# Nanobody Mutations Against Small Ribosomal Subunit Protein bS16

Target, small ribosomal subunit protein bS16: MLKIRLARGGAKKRPFYSIVVTDSRNPRDGRFLEKLGTYNPMLARDHADRITLNDERATHWLKFGAQPTDRVARFLADRGLRAPVVHKETPKQSAPKAKAQERAKAAADAA

Starting nanobody (both chains are numbered sequentially): QVQLVESGGGSVQAGGSLRLSCAASGRTSSLNAMAWFRQAPGKERENVAVIWHIGDITYYAESVKGRFTISRDNAKNTVYLQMNSLKPEDTAVYYCAARTSGDSPSDSPGAYDYWGQGTQVTVSS

A model of the two together, with the target as the first chain:
């Protein structure tokens, strides 16, 4: 099972995290498949380098079913990236797809 | 500190099969992943498949998914690429690659520290 999680590094009193893809069967000892970015909690919440992420690679791994942990899921949501949701056949109510198209259209209309 | 030697390339007709081998020597226990890349004339080198040192995790490019299988024999320090249902567009030089770090995208040639010499695969109609 693929996970996207924080891996702690940095100095003892200055925590620094890598955002990494890993297999859930692996020990939490720093081994991972791919690093997607970083999280530095010592930086202010509006600091540009507090969270860095390769959006294309995050999207790639989400598409292939990697499951983010709670904190990483929030980072992804804040950037407009969401874990892929495998929709079971459900009633044909207006879907998030319509909202995504509506946002793109609204941006074009505002121009 | 890691040496890679490919073998198994050659010519085959469309629909045929080939198996490439990549023998690794040196400090192979520290590797993050091994991969196959290919480069056709006039094209950029592209990732074909990746096998991670962690578990049995593998990745395939869409153009080869379902036809190619990457595998590893730990006892021989060898990675294989089984290529089935070959098409003329699979014609390329195939390279084995290895990396020690997962800090870059696994489908990028720049992520790989060690490379084999390449082996030619030619698929004729």

All structures and binding changes described here were predicted by computation, and none was measured.

## Round 1: S29E/P105Y

S29E/P105Y scored far below the starting sequence, which remained the parent. In the nanobody, CDR1 Ser29 had only grazed target Arg31, while CDR3 Pro105 had packed against the helical target residue Arg57. The variant could not be placed reliably on the target, leaving the responsible mutation unidentified.

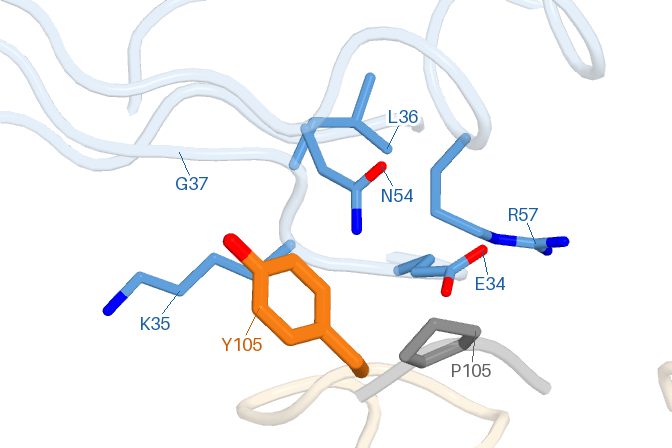
P105Y near target Glu34 and Arg57, with the old side chain gray, the new one orange and target residues blue. The close-ups each come from a single predicted structure, whose polar contacts are dashed; the description keeps to bonds found in a majority of the models.

## Round 2: H53Y/D103Y

H53Y/D103Y was predicted to be very harmful and was discarded. The binder's His53, in CDR2, had made no lasting contact, and its Asp103, in CDR3, had only brushed target Phe32 and Lys35. Such slight contacts did not explain why the double tyrosine variant lacked a credible binding mode.

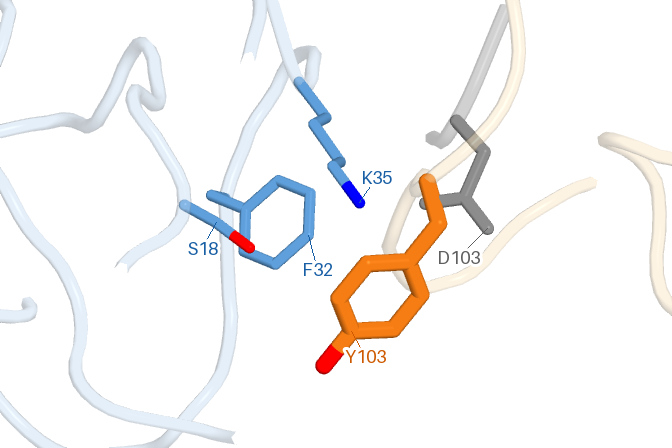
D103Y with target Ser18, Phe32 and Lys35.

## Round 3: Y59I/P105D

With Y59I/P105D, predicted affinity decreased, and the parent sequence stayed. Binder Tyr59, in CDR2, had packed on His60 and Phe64 of the target helix, whereas isoleucine lay against Trp61 and Phe64. Binder Asp105 formed a salt bridge with target Arg57 but also approached target Glu34, so repulsion may have offset the attraction.

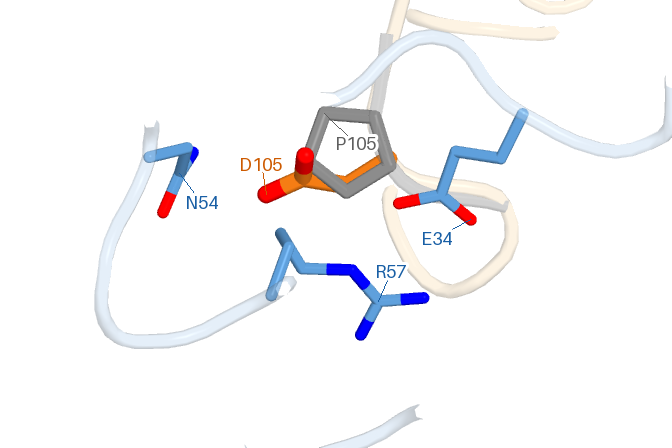
P105D with target Glu34, Asn54 and Arg57.

## Round 4: I54Y/Y59N

I54Y/Y59N was computed to be strongly unfavorable and was dropped. Binder Ile54, in CDR2, had nestled among target Asn26, Arg31, Phe32 and Leu33. No trustworthy complex emerged; tyrosine may have been too large there, or asparagine too small and polar to replace binder Tyr59 against the helix.

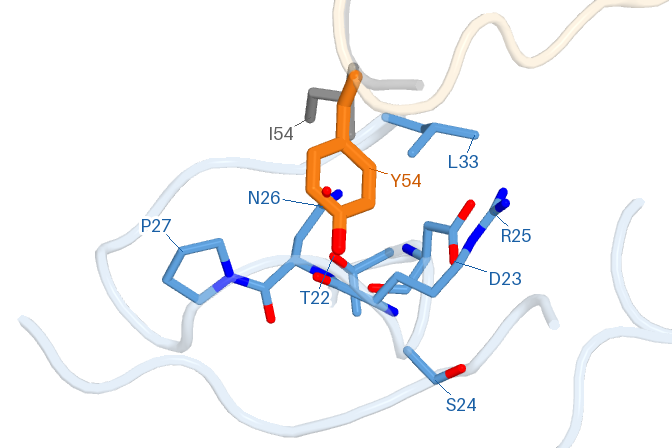
I54Y laid onto the earlier design's pose, near target Asp23, Asn26 and Leu33.

## Round 5: H53D/S106H

H53D/S106H scored above the parent sequence and replaced it. Binder position 53, previously without a steady partner, now formed a salt bridge with target Arg31. In CDR3, Ser106 had hydrogen-bonded to target Glu34; histidine instead bonded to target Arg57 and His60 and packed on Trp61. Either the charge pairing or the ring's reach toward the helix could have supplied the gain.

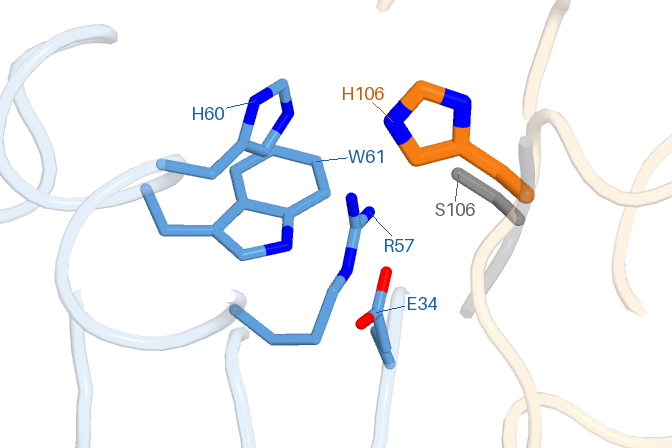
S106H with target Glu34, Arg57, His60 and Trp61.

## Round 6: G102P/P105K

G102P/P105K was markedly inferior by the score and was not kept. Binder Pro102, in CDR3, preserved glycine's main-chain hydrogen bond with target Lys35 and added packing on Phe32. Binder Lys105 still lay against target Arg57, while the neighboring His106 went from hydrogen bonding to packing with target His60. These modest changes hardly explained the loss, although moving a proline may have strained the loop.

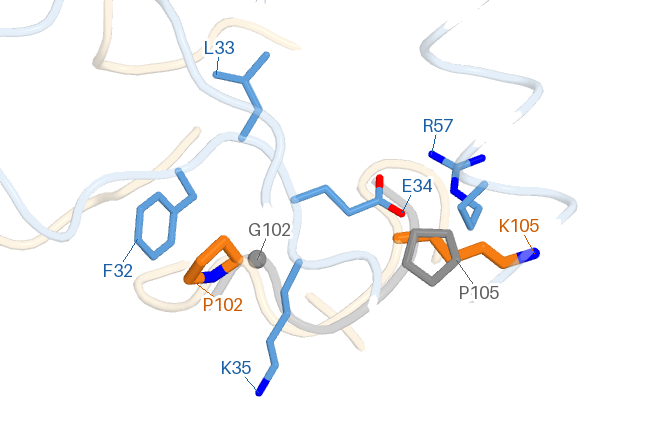
G102P/P105K with target Phe32, Lys35 and Arg57.

## Round 7: R99K/G102E

Predicted affinity fell sharply with R99K/G102E, so the parent sequence stood. Binder Arg99, in CDR3, had hydrogen-bonded to the backbone of target Leu33, which the shorter lysine scarcely reached. Binder Glu102 kept the bond to target Lys35 and added packing and a hydrogen bond at Phe32. As with proline, extra contacts at 102 accompanied a loss, hinting that glycine's flexibility mattered.

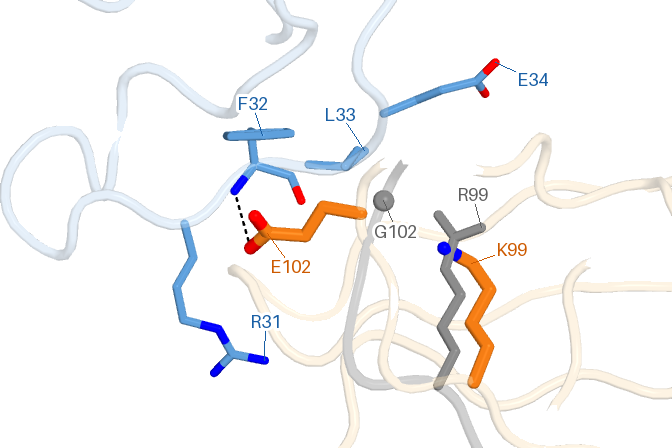
R99K/G102E with target Phe32, Leu33 and Glu34.

## Round 8: S104Y/P105M

S104Y/P105M was predicted to be highly harmful and was set aside. Binder Tyr104, in CDR3, stayed peripheral like the serine before it, while Met105 extended proline's packing from target Arg57 to His60. Binder His106 lost its hydrogen bond to His60 and engaged target Glu34. The contacts gave no clear cause, but proline may have been shaping the loop.

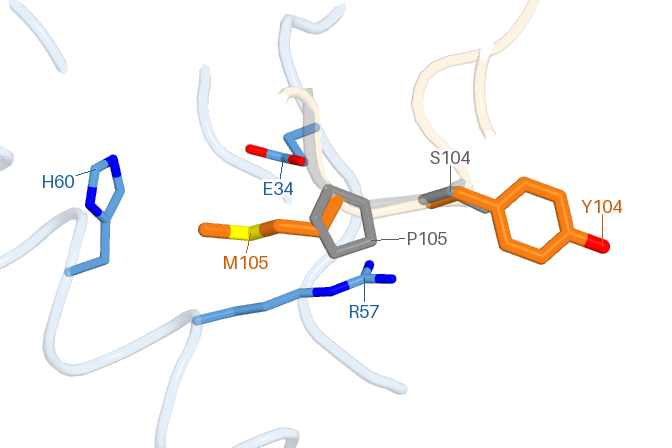
S104Y/P105M with target Glu34, Arg57 and His60.

## Round 9: I54S/I57Y

I54S/I57Y scored below the parent sequence and was rejected. In CDR2, binder Ile57 had packed on target Leu2 and Leu33; tyrosine kept both, reached Phe64 and hydrogen-bonded to Asp23. Binder Ser54, however, gave up isoleucine's packing against the target loop and merely skimmed Asp23. That lost nonpolar surface plausibly outweighed anything the tyrosine offered.

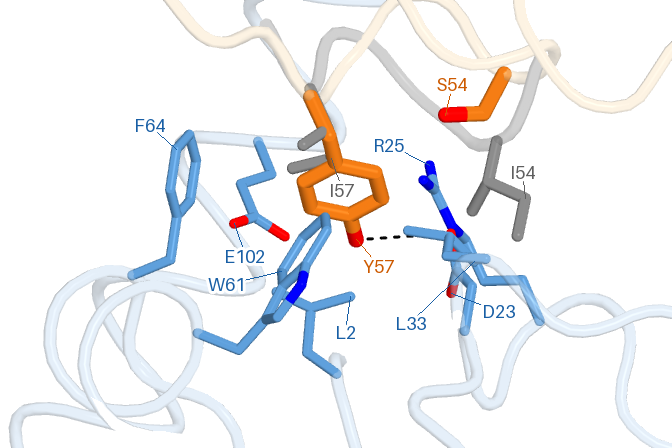
I54S/I57Y with target Leu2, Asp23, Leu33 and Phe64, the old binder laid onto the new pose.

## Round 10: D103R/P105R

D103R/P105R was computed to be unfavorable, leaving the parent sequence unchanged. Binder Arg103 lost even aspartate's faint contacts. Binder Arg105 packed on target Arg57 as proline had, but brought like charges together, a possible penalty. The binder's His106 again traded its hydrogen bond with target His60 for packing.

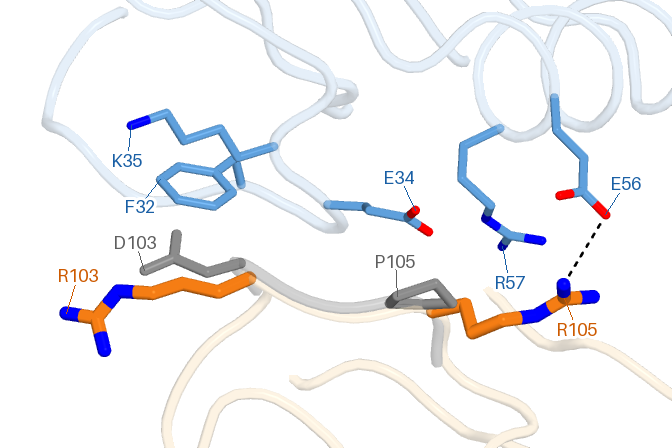
D103R/P105R with target Phe32, Lys35 and Arg57.

## Round 11: I57P/H106Y

I57P/H106Y was predicted to be harmless but no real help, and it was not adopted. Binder Pro57 retained target Leu33 and lost Leu2. Binder Tyr106 gave up histidine's bond to target Arg57, but packed on His60 as well as Trp61 and hydrogen-bonded to His60 and, through its backbone, Glu34. Both mutations may have been neutral, or their effects may have canceled.

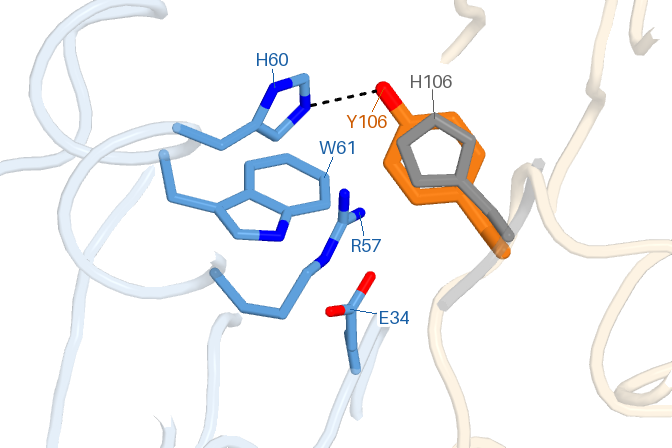
H106Y with target Glu34, Arg57, His60 and Trp61.

## Round 12: I57L/P105D

I57L/P105D proved far inferior by the score and was abandoned. No dependable complex showed whether binder Leu57 could reproduce isoleucine's packing on target Leu2 and Leu33. Suspicion fell more on Asp105, since every variant that removed the binder's Pro105 from beside target Arg57 had scored lower, though never with that mutation alone.

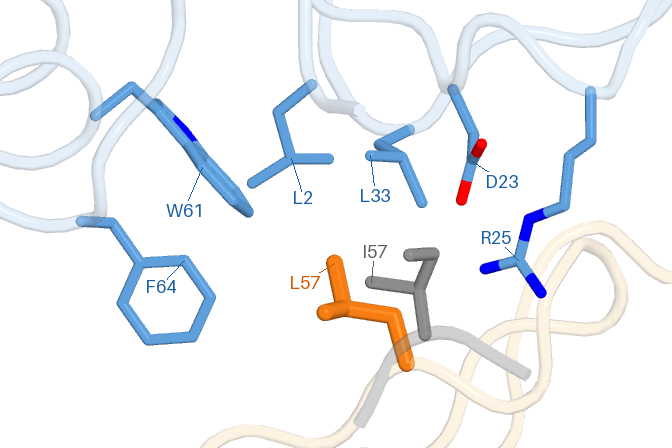
I57L with target Leu2, Leu33, Trp61 and Phe64.

## Round 13: D103W/D107W

D103W/D107W greatly decreased predicted affinity and went no further. Both CDR3 aspartates had only light contacts in the parent sequence, Asp103 with target Phe32 and Lys35, and Asp107 with target Arg57. The variant's placement was uncertain, but replacing acids with bulky rings may have weakened attraction to these basic surroundings.

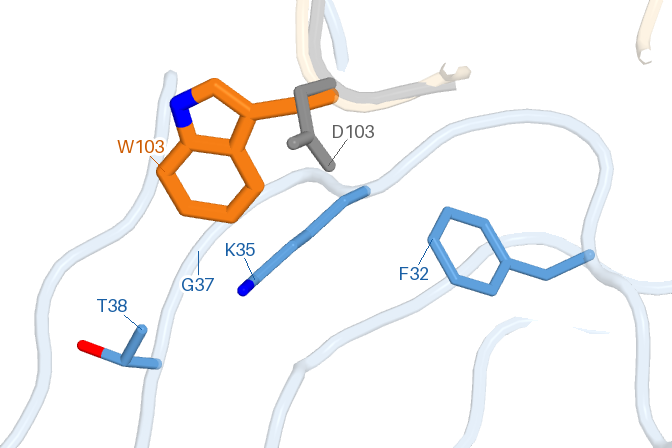
D103W with target Phe32, Lys35 and Thr38.

## Round 14: I54V/D103L

I54V/D103L scored well below the parent sequence, which was retained. Valine shortened binder residue 54, which had packed on target Asn26, Arg31, Phe32 and Leu33, and leucine removed the charge at binder 103. Without a reliable complex the cause stayed open; both positions had been changed only in lower-scoring variants.

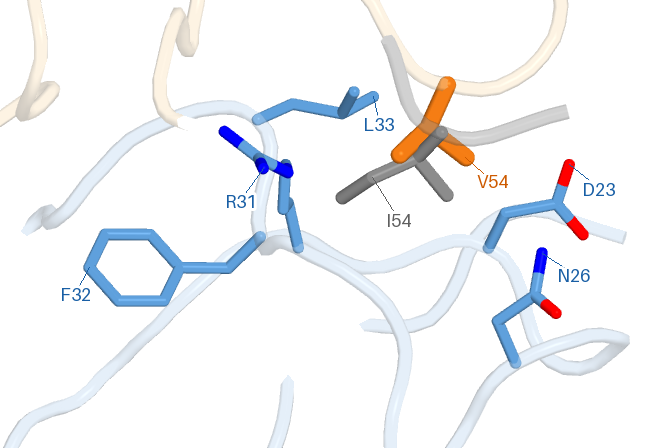
I54V with target Asn26, Arg31, Phe32 and Leu33.

## Round 15: N32W/H106F

N32W/H106F was predicted to be helpful and became the parent sequence. In CDR1, Asn32 had hydrogen-bonded to the backbone of target Phe32; tryptophan instead packed on Arg31 and Phe32. Binder Phe106 exchanged histidine's side-chain hydrogen bonds for packing on target His60 alongside Trp61, and its backbone bonded to Glu34. Binder Leu31 gained a backbone bond to target Arg31, while Arg99 lost its bond to target Leu33. Broader aromatic packing apparently outweighed the lost polar contacts.

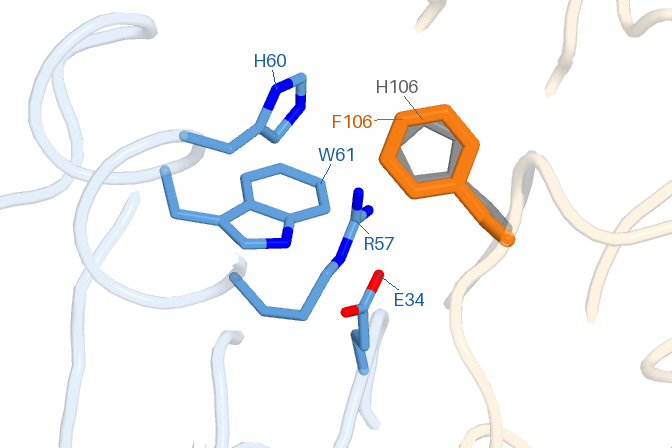
H106F with target Glu34, His60 and Trp61, the old binder laid onto the new pose.

## Round 16: W32N/D53F

W32N/D53F was computed to be very unfavorable and was not carried forward. Binder Asn32 and Arg99 recovered their bonds to the target backbone, but tryptophan's packing disappeared. Binder Phe53 barely reached target Arg31, with which aspartate had formed a salt bridge, and binder Ser29 lost its backbone bond to the same arginine. Together these losses suggested that holding Arg31 was important.

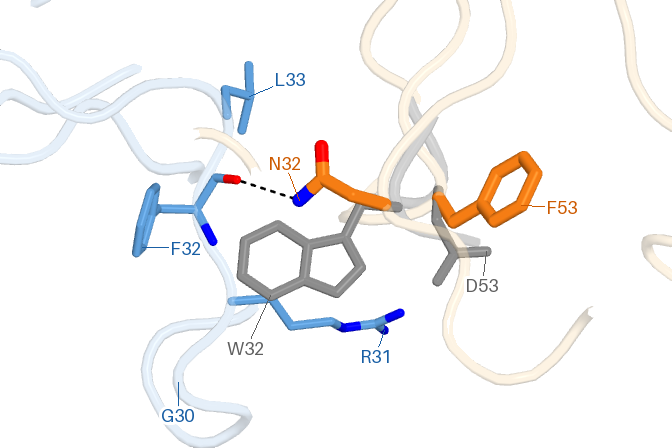
W32N/D53F with target Arg31, Phe32 and Leu33.

## Round 17: D56E/I57F

Predicted affinity increased with D56E/I57F, making it the new parent sequence. In CDR2, Asp56 had barely met target Arg25; the longer glutamate packed against it and formed a salt bridge. Binder Phe57 kept target Leu2 and exchanged packing on Asp23 and Leu33 for Trp61 and Phe64. Both new residues bonded to Asp23 through their backbones. Binder Gly55 gained main-chain bonds with target Arg25 and Asn26, and Ile54 shifted from target Asn26 to Arg28. The whole loop seemed better seated, though neither mutation was tested alone.

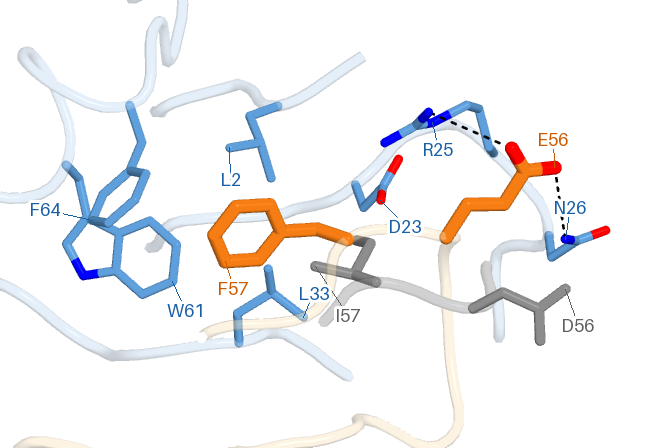
D56E/I57F with target Leu2, Asp23, Arg25, Trp61 and Phe64.

## Round 18: W32Y/G102P

W32Y/G102P scored far below the parent sequence and was discarded, with no convincing complex to inspect. Binder Tyr32 offered a smaller ring than the tryptophan that had covered target Arg31 and Phe32. Proline again restricted the binder backbone where Gly102 had paired with target Lys35. Either could have contributed.

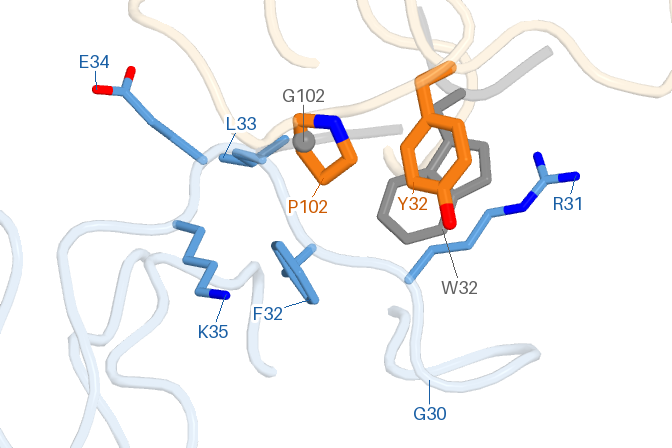
W32Y/G102P with target Arg31, Phe32 and Lys35.

## Round 19: E56W/F106D

E56W/F106D was predicted to be severely harmful, and the parent sequence was kept. Tryptophan could not replace binder Glu56's salt bridge with target Arg25. Aspartate removed binder Phe106's ring from target His60 and Trp61 and probably put an acid near Glu34. These explanations remained tentative because no binding mode was well supported.

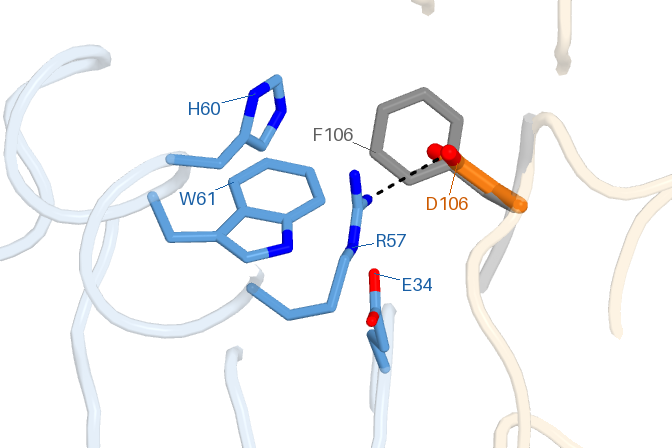
F106D with target Glu34, Arg57, His60 and Trp61.

## The final design and the target's preferences

The best design came from round 17, carried N32W/H53D/D56E/I57F/S106F, and scored far above the start, with a confidently modelled interface.

Final nanobody: QVQLVESGGGSVQAGGSLRLSCAASGRTSSLWAMAWFRQAPGKERENVAVIWDIGEFTYYAESVKGRFTISRDNAKNTVYLQMNSLKPEDTAVYYCAARTSGDSPFDSPGAYDYWGQGTQVTVSS

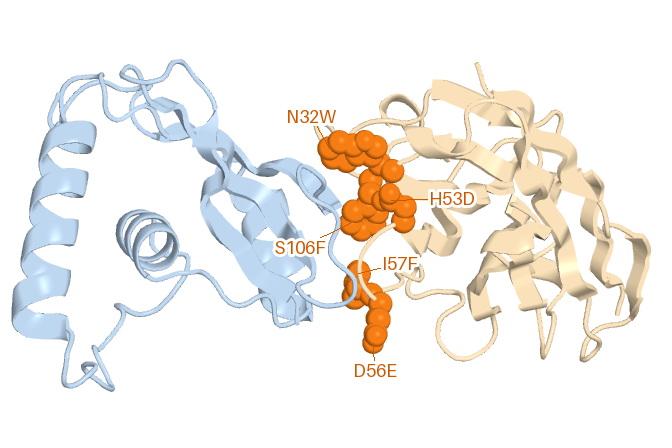
The final complex, with the target pale blue, the binder pale orange and side chains that differ from the start as orange spheres.

The predictions favored acids facing the target's arginines: binder Asp53 at Arg28 and Arg31, Glu56 at Arg25, and Asp107 at Arg57. They also favored aromatic packing, with binder Trp32 on target Arg31 and Phe32, and binder Trp52, Phe57, Tyr59 and Phe106 across the surface formed by target Leu2, Leu33, His60, Trp61 and Phe64. Binder Ile54 supplied a branched nonpolar side chain against the target loop, while Gly55 and Gly102 paired with the target backbone.

The predictions argued against replacing binder Ile54, Gly102, Asp103 or Pro105, putting aromatics in place of the interface acids, or introducing an acid at binder 106. Because mutations were always made in pairs, these preferences were inferred from recurring patterns, and added contacts alone did not ensure higher predicted affinity.